# Shaping an antibody Fv against ferrous iron transport protein A

The binder covers a mixed surface on ferrous iron transport protein A from Georgenia. VH lies mainly over strands and a loop bearing a phenylalanine, while VL meets helices that combine arginines with hydrophobic side chains.

Target sequence: MKLSDCRRGASVRVLGVDVAEHARLRIEEMGLRPGAVVRVTHLAAFGGVVVAAGGARVGLDAATARRVRTEPAPERNR

Starting Fv: VH: QVQLVQSGAEVKKPGASVKVSCKAFGYTFTDSVIHWVRQAPGQGLEWVGWIMTEVGVTNYAQKFQGRVTMTRDTSISTAYMELSRLRSDDTAVYYCARHDPKRQALDIWGQGTMVTVSS VL: DIQMTQSPSSVSASVGDRVTIACRASESVDSDLNWYQQRPGKAPQLLIYAASSLQSGVPSRFSGSGSGTDFTLTINSLQPEDFATYYCQQPAIFPHTFGGGTKLEIK

In silico complex, binder last:
Amino acid sequence: MKLSDCRRGASVRVLGVDVAEHARLRIEEMGLRPGAVVRVTHLAAFGGVVVAAGGARVGLDAATARRVRTEPAPERNR
Amino acid sequence: QVQLVQSGAEVKKPGASVKVSCKAFGYTFTDSVIHWVRQAPGQGLEWVGWIMTEVGVTNYAQKFQGRVTMTRDTSISTAYMELSRLRSDDTAVYYCARHDPKRQALDIWGQGTMVTVSS
Amino acid sequence: DIQMTQSPSSVSASVGDRVTIACRASESVDSDLNWYQQRPGKAPQLLIYAASSLQSGVPSRFSGSGSGTDFTLTINSLQPEDFATYYCQQPAIFPHTFGGGTKLEIK
């Protein structure tokens, strides 16, 4: 499942980012590393998403969100 | 109709800050993203960053991280870009542009704001 | 960052000529590639989006093609108003990047 397919409020685990190494490392440094659990906090009208990652809000455009592979993450405390 | 209107030209000294405004007309301001793109005299286009106008979330090009701040005021449909610690190589025309969500492209551009940084 | 390389950097041509401008991405952007036209002293204007789709109001003498890393903009039968600088842009991956531009001059 891609991050672009996630619903508002979903908690998901990042599996990877399907881009070349330099761009991938940049996105990972923003908090979207493999294994990271993020929560989708906003779905923008332009198709982008906002996630909570490590206490920060991270905004991704639609094209980038389509390249982030995810899986559902078990809910813990909110 | 649909347009973006920017604030007027600025002349600044090195070390100062500049704040450029971009007012939207003819569409729902919070439905899109505003990009900022600059162009030094005789040079190409350089992406500075974008702001999601609804929620205020931003992304900046690495080169500007720590010196640029993008904000907006939704009550007057206006986006702002502030660039601090100005240097002579920040001299450029600064454009705002609307992100068209259907085309994933910058379909409407402001007229540009010339910022000149000189001693 | 994805580097966008345009070639040639400039080209001289006559009214009525056919011109082709190339844009290469350092990694695949699928079909996420836009073209802008900038006339001297003016803001850029969207010409083509999604590699090959013409923006509203753009003459049919403009066409775009390509996918992945290699893209072209073609102008058939140049008109006087086509003498401008053309930029490709990828909106696919943060940060968004522009090509260096191709200046089209009258011969």
């Amino acid at each position: 499942m891609k991050l672009s397919d996630c619903r508002r409020g979903a908690s998901v685990r990042v599996l990877g980012v399907d881009v070349a190494e330099h761009a991938r490392l940049r996105i990972e440094e923003m908090g979207l590393r493999p294994g990271a659990v993020v929560r989708v906090t906003h779905l923008a009208a332009f198709g982008g998403v906002v996630v909570a990652a490590g206490g920060a809000r991270v905004g991704l455009d639609a094209a980038t969100a389509r390249r982030v592979r995810t899986e559902p993450a078990p809910e813990r405390n909110r | 109709q649909v347009q973006l209107v920017q604030s007027g030209a600025e002349v600044k000294k090195p070390g100062a800050s500049v704040k450029v405004s971009c007012k939207a007309f003819g569409y729902t301001f919070t439905d899109s993203v505003i990009h900022w793109v600059r162009q030094a005299p005789g040079q190409g286009l350089e992406w500075v960053g974008w702001i999601m106008t609804e929620v205020g979330v931003t992304n900046y090009a690495q080169k500007f991280q720590g010196r640029v701040t993008m904000t907006r005021d939704t009550s007057i449909s206006t986006a702002y870009m502030e660039l601090s610690r100005l240097r002579s190589d920040d001299t450029a025309v600064y454009y705002c542009a609307r992100h068209d969500p259907k085309r994933q492209a910058l379909d409407i551009w402001g007229q540009g704001t010339m910022v000149t940084v000189s001693s | 960052d994805i580097q966008m390389t345009q070639s040639p950097s400039s080209v001289s041509a006559s009214v009525g000529d056919r011109v082709t401008i190339a844009c290469r991405a350092s990694e695949s952007v699928d079909s996420d590639l836009n073209w802008y036209q900038q006339r001297p002293g003016k803001a850029p204007q969207l010409l083509i989006y999604a590699a090959s789709s013409l923006q509203s109001g753009v003459p049919s003498r403009f066409s775009g093609s390509g996918s992945g890393t290699d893209f072209t903009l073609t102008i058939n039968s140049l008109q006087p108003e086509d003498f401008a600088t053309y930029y490709c842009q990828q909106p696919a991956i943060f940060p968004h990047t522009f090509g260096g531009g191709t200046k089209l001059e009258i011969k």

Numbering is sequential along each chain. Binder residues carry the label VH or VL, and unlabelled residues belong to the target. However plausible they look, all structures and binding effects here are computed, not measured. Each mutant is compared with the incumbent, the best design so far, and is carried forward only where stated.

## 1. VH V57E/VL A92V

With VH V57E/VL A92V, computed binding goes down sharply. In the incumbent, VH Val57 rests against Val50 and Arg57, and the backbone of VL Ala92 hydrogen-bonds to Thr64 and Arg67. The mutant has no reliable pose. A charge beside Val50 or a branched side chain near those hydrogen bonds could be responsible.

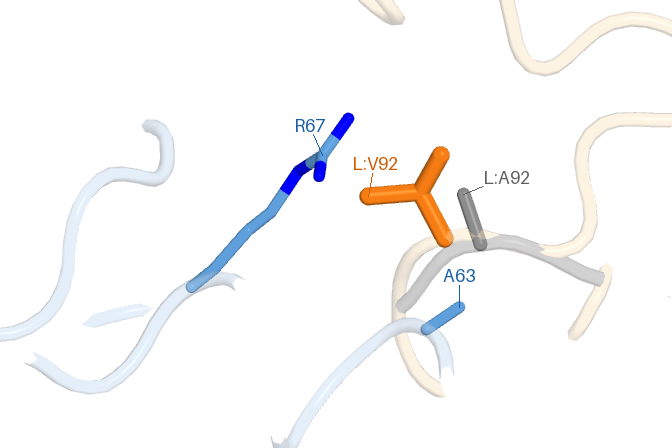
VL A92V beside Ala63 and Arg67, with the old side chain gray, the new one orange and target residues blue. Only one of the repeated predictions is pictured each time, with dashes for its possible hydrogen bonds; some don't hold up in repeat predictions, and the text doesn't count them.

## 2. VL D30P/D32E

VL D30P/D32E is expected to hurt. Both CDR-L1 aspartates form salt bridges, VL Asp30 with Arg67 and VL Asp32 with Arg66 and Arg67. Proline removes one charge and glutamate extends the other outward, but the new arrangement is uncertain and neither mutation can be singled out.

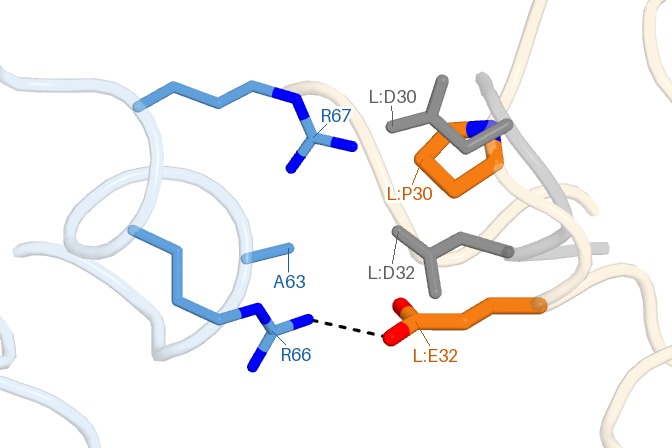
VL D30P/D32E with Ala63, Arg66 and Arg67.

## 3. VL P91S

VL P91S sends computed binding far down. The proline only grazes Asp61 and Ala63, and the mutant cannot be placed confidently, so contacts do not explain the loss. A small polar residue may support CDR-L3 poorly.

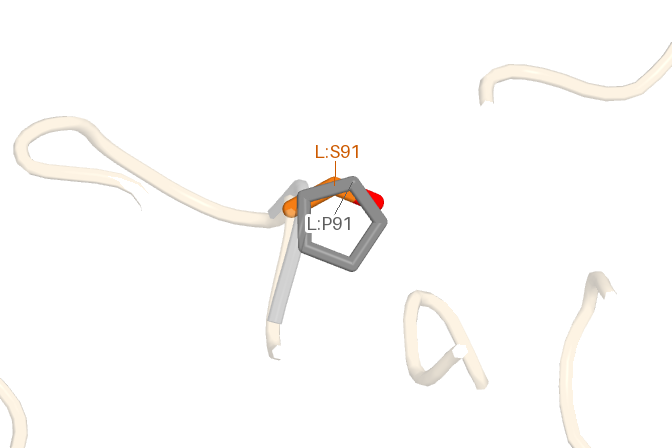
VL P91S, with no target residue near enough to draw.

## 4. VL I93V

Computed binding falls with VL I93V. The isoleucine lies against Val19 and Arg67. Valine is one carbon smaller and may fill that space less well, although its own contacts are unresolved.

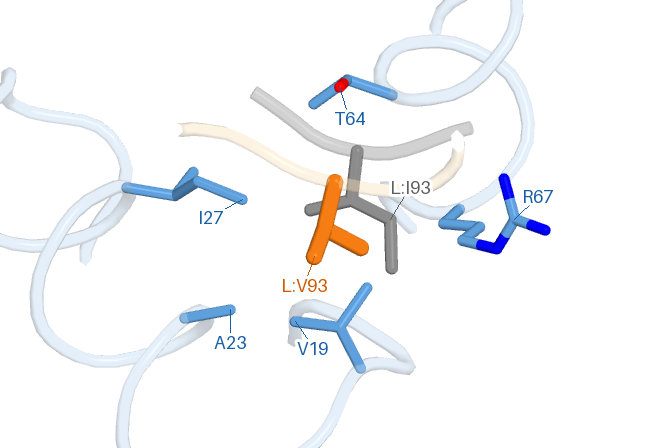
VL I93V among Val19, Ala23, Ile27, Thr64 and Arg67.

## 5. VH D31E/E54L

The pair VH D31E/E54L is expected to hurt badly. VH Asp31 only brushes Ala45 and Phe46, whereas VH Glu54 hydrogen-bonds to His42. No dependable pose emerges. A leucine side chain cannot make that bond, which may account for part of the loss.

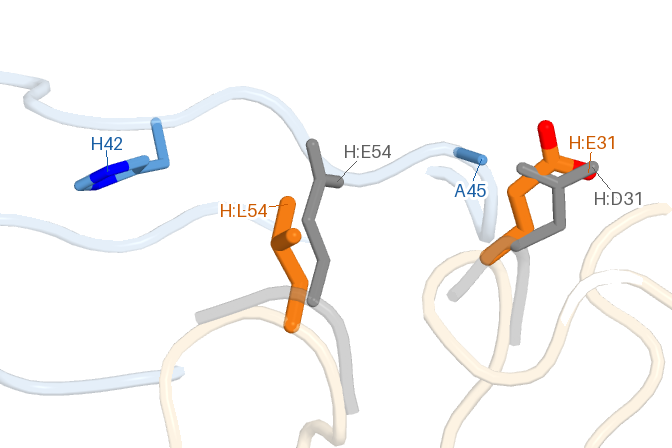
VH D31E/E54L near His42 and Ala45.

## 6. VH E54K

VH E54K lowers computed binding. Lysine's placement is uncertain, but like leucine it cannot accept a side-chain hydrogen bond from His42. Both mutants are consistent with the histidine preferring a carboxylate partner.

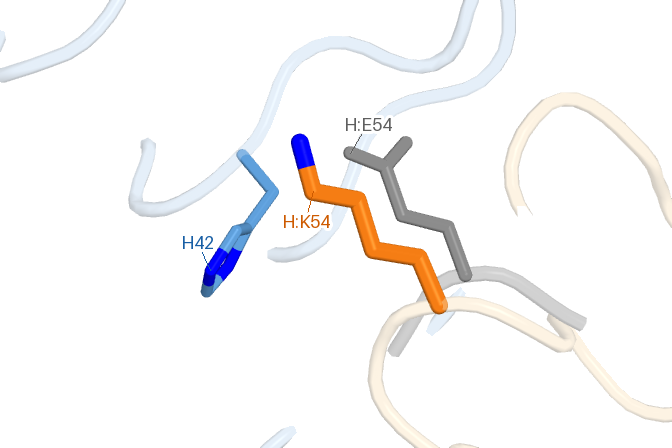
VH E54K beside His42.

## 7. VH V57Q/Q104M

A large drop in computed binding follows VH V57Q/Q104M. The first mutation makes the contact with Val50 and Arg57 polar. The second removes the amide that hydrogen-bonds to the Phe46 backbone. Either could matter, and the mutant offers no trustworthy structure to inspect.

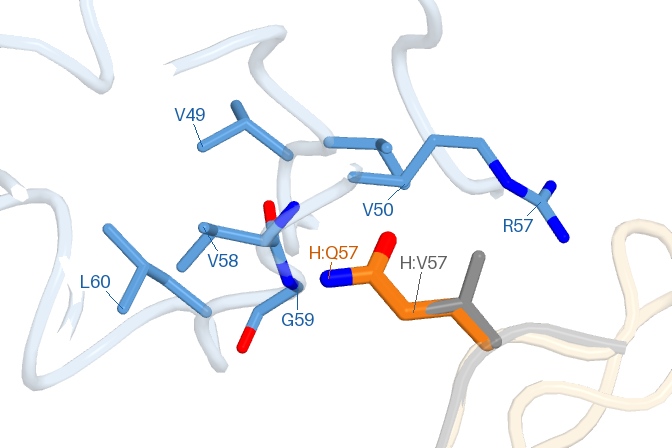
VH V57Q laid onto the incumbent's pose, with Val49, Val50 and Arg57 through Leu60.

## 8. VH P101L

VH P101L is predicted to hurt greatly. This CDR-H3 proline sits against Phe46. Leucine is also hydrophobic, so its bulk or the loss of proline's backbone restraint may be at fault, though the mutant's pose is unclear.

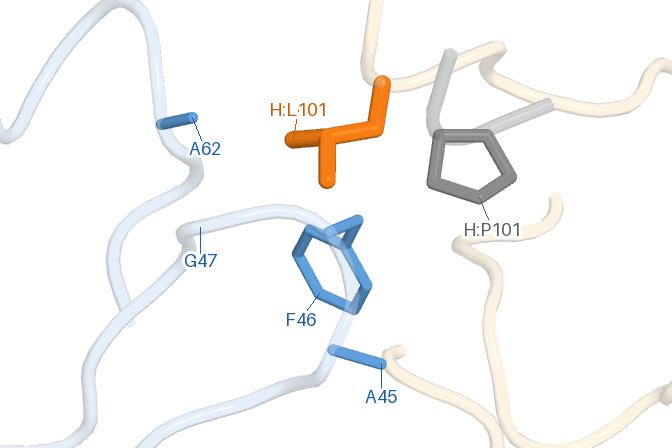
VH P101L near Ala45, Phe46, Gly47 and Ala62.

## 9. VL D32Y

Under VL D32Y, computed binding goes down. A neutral ring cannot replace the salt bridges to Arg66 and Arg67, and where it settles is uncertain. The earlier glutamate mutant hints that length matters as well as charge, but it carries a second mutation.

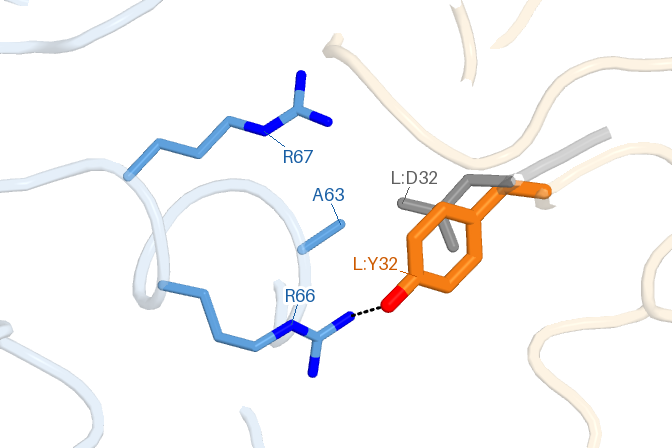
VL D32Y with Ala63, Arg66 and Arg67.

## 10. VH W50V

Computed binding drops steeply with VH W50V. The tryptophan covers Gly59, where the absence of a side chain lets a flat ring approach the strand. Valine is probably too small to do the same, though no firm pose confirms this.

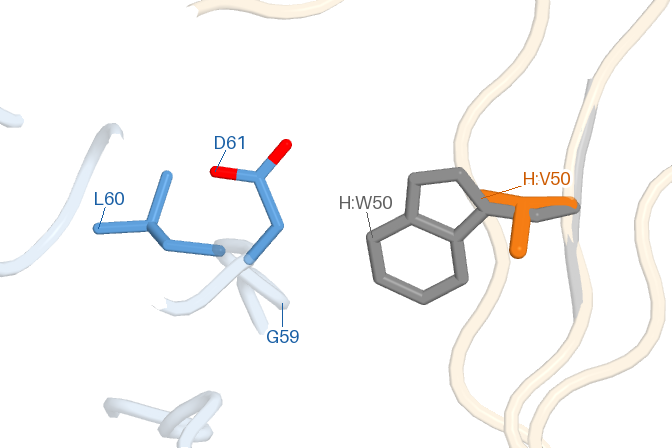
VH W50V laid onto the incumbent's pose, with Gly59, Leu60 and Asp61.

## 11. VH V33A

With VH V33A, computed binding goes up sharply, and the mutant becomes the incumbent. Alanine touches Phe46, as valine does, but the surrounding contacts shift. VH Trp50 gains Phe46 and Asp61, VH Met52 gains Gly48, both leave Gly59, and VH Pro101 leaves Phe46. The smaller side chain plausibly makes room for the target's phenyl ring to settle against the tryptophan.

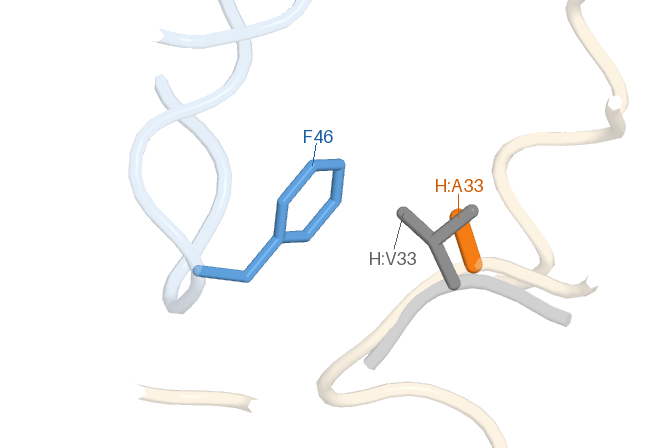
VH V33A beside Phe46.

## 12. VH N59T/VL I93A

VH N59T/VL I93A is expected to hurt. In the new incumbent, VL Ile93 nestles against Val19, Ile27 and Thr64, whereas alanine only skims Ala23 and Thr64. VH position 59 makes little contact either way. At Arg26, a hydrogen bond from the VH Tyr60 backbone appears and a salt bridge from VL Asp1 disappears. Lost hydrophobic packing would fit the VL I93V result too, although this pair does not isolate it.

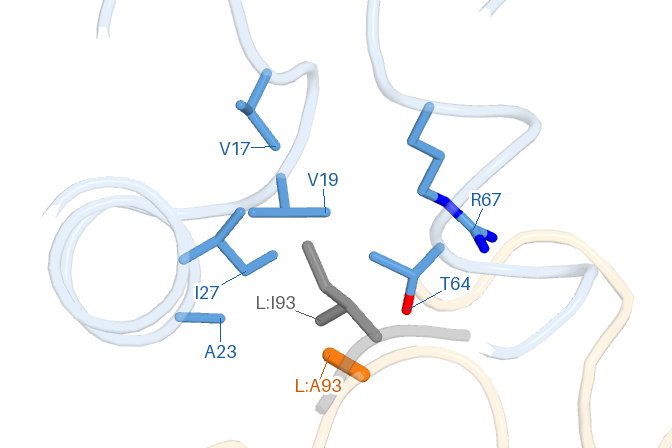
VL I93A among Val17, Val19, Ala23, Ile27, Thr64 and Arg67.

## 13. VH Q104Y

VH Q104Y brings computed binding down by a wide margin. In this incumbent, the glutamine hydrogen-bonds to Asp61 and lies against both Asp61 and Ala63. Tyrosine yields no convincing pose, perhaps because a rigid ring cannot fit where the slender amide does.

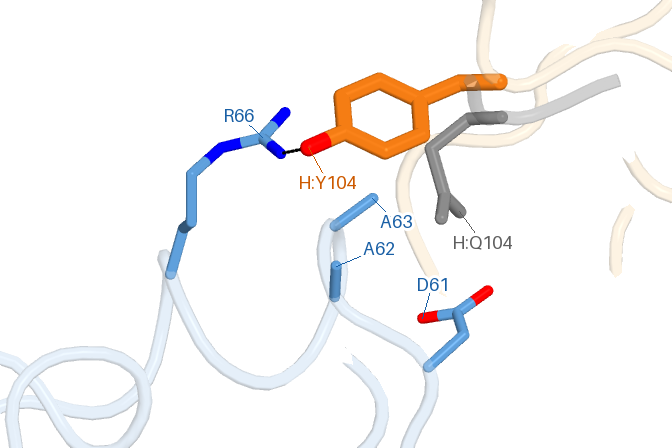
VH Q104Y near Asp61, Ala62, Ala63 and Arg66.

## 14. VL F94L

VL F94L is expected to help and joins the incumbent. Leucine keeps the contact with Leu60 and the backbone hydrogen bond to Thr64, but gives up phenylalanine's contact with Asp61. VL His96 now presses against Asp61, and VH Met52 regains Gly59. Removing the ring may let the acidic Asp61 sit closer to a polar partner.

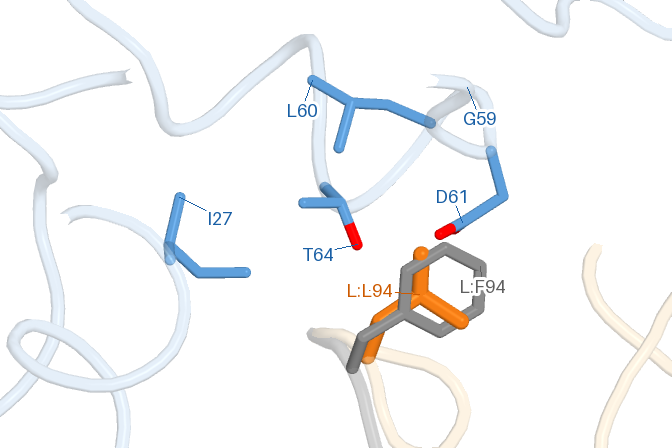
VL F94L with Ile27, Gly59, Leu60, Asp61 and Thr64.

## 15. VL E27P/P91M

Computed binding rises with VL E27P/P91M, and both mutations are kept. VL Glu27 touches Ala20 and hydrogen-bonds to its backbone. Proline loses that bond but rests on both Ala20 and Ala23, a small nonpolar patch that plausibly suits its ring. VL Met91, like the proline it replaces, hardly reaches Asp61 and Ala63.

Elsewhere, VH Asn59 gains packing on Met30, and new backbone-to-backbone hydrogen bonds join VL Asp1 to His22 and VL Ala92 to Thr64. The gain cannot be assigned to either mutation alone.

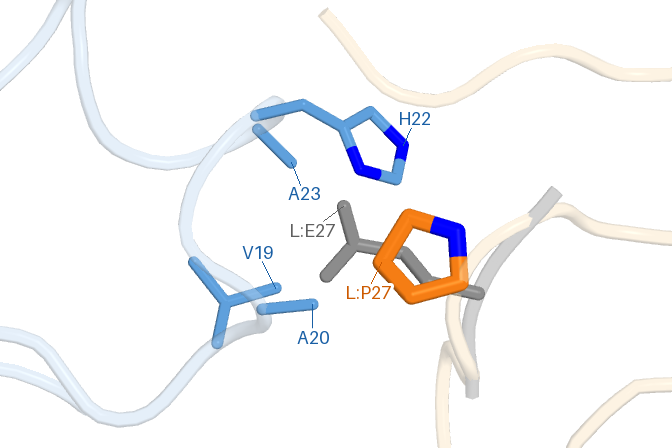
VL E27P beside Val19, Ala20, His22 and Ala23.

## 16. VL A92G

VL A92G leaves computed binding about level, so the incumbent stays. Glycine retains the backbone hydrogen bond to Arg67 but loses the one to Thr64. VH Asn59 also loses its packing on Met30, as does VL Ile93 on Thr64. A salt bridge from VL Asp1 to Arg26 and a hydrogen bond from the VL Val29 backbone to Arg67 may compensate.

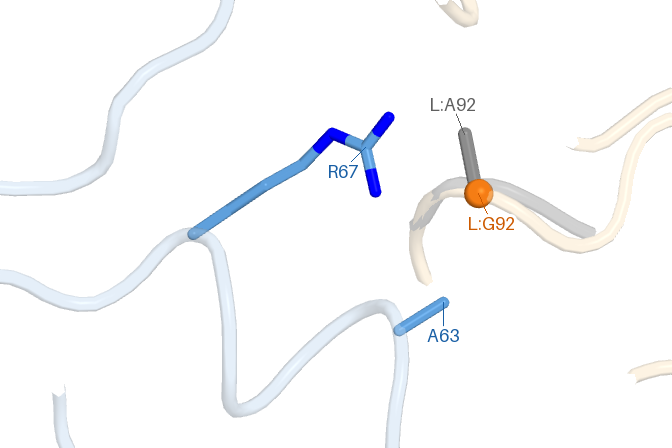
VL A92G with Ala63 and Arg67.

## 17. VH N59Y

VH N59Y is expected to make little difference and is not kept. Tyrosine preserves the contact with Met30 and adds one with Arg26, while VL Pro95 loses its own contact with Arg26. The larger side chain appears to trade one contact for another.

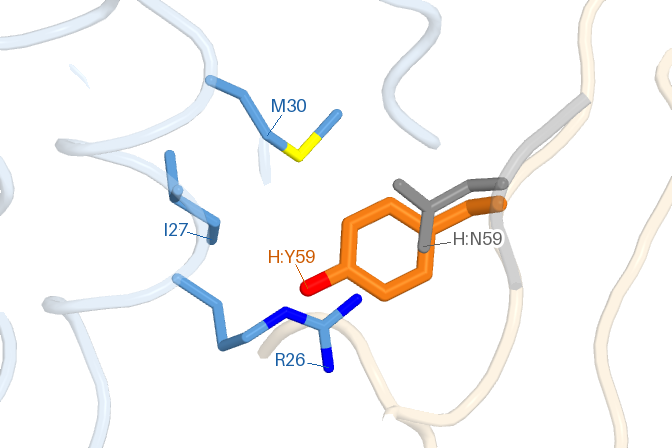
VH N59Y near Arg26, Ile27 and Met30.

## The resulting design and what the target favors

The best design overall carries VH V33A and VL E27P/P91M/F94L, and its computed binding is far above that of the starting Fv.

Final Fv: VH: QVQLVQSGAEVKKPGASVKVSCKAFGYTFTDSAIHWVRQAPGQGLEWVGWIMTEVGVTNYAQKFQGRVTMTRDTSISTAYMELSRLRSDDTAVYYCARHDPKRQALDIWGQGTMVTVSS VL: DIQMTQSPSSVSASVGDRVTIACRASPSVDSDLNWYQQRPGKAPQLLIYAASSLQSGVPSRFSGSGSGTDFTLTINSLQPEDFATYYCQQMAILPHTFGGGTKLEIK

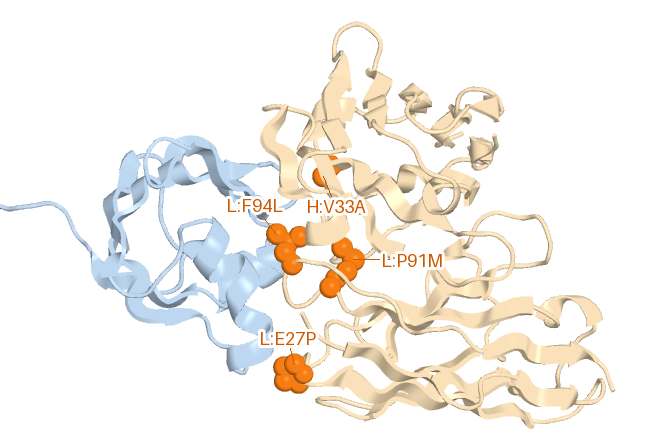
The whole final complex, with the target pale blue, the binder pale orange and the side chains that differ from the start as orange spheres.

The predictions favor a roomy pocket for Phe46, with a small alanine at VH position 33 alongside VH Trp50, VH Met52 and VH His99. Along the strands, they favor a carboxylate at VH position 54 for His42 and, on the evidence of paired mutations only, nonpolar VH Val57 against Val50. Asp61 is served by hydrogen bonds from VH Gln104 and VL His96.

Toward the helices, the models favor aspartates at VL positions 30 and 32 facing the Arg66 and Arg67 pair, with the clearer evidence at position 32. They also favor a full-sized isoleucine at VL position 93 and leucine over phenylalanine at VL position 94. VL Pro27 and VL Met91 are supported as a pair.

The changes predicted to be worth avoiding are removing those acidic groups, shrinking VH Trp50 or VL Ile93, putting serine at VL position 91, and adding bulk at VH positions 101 or 104.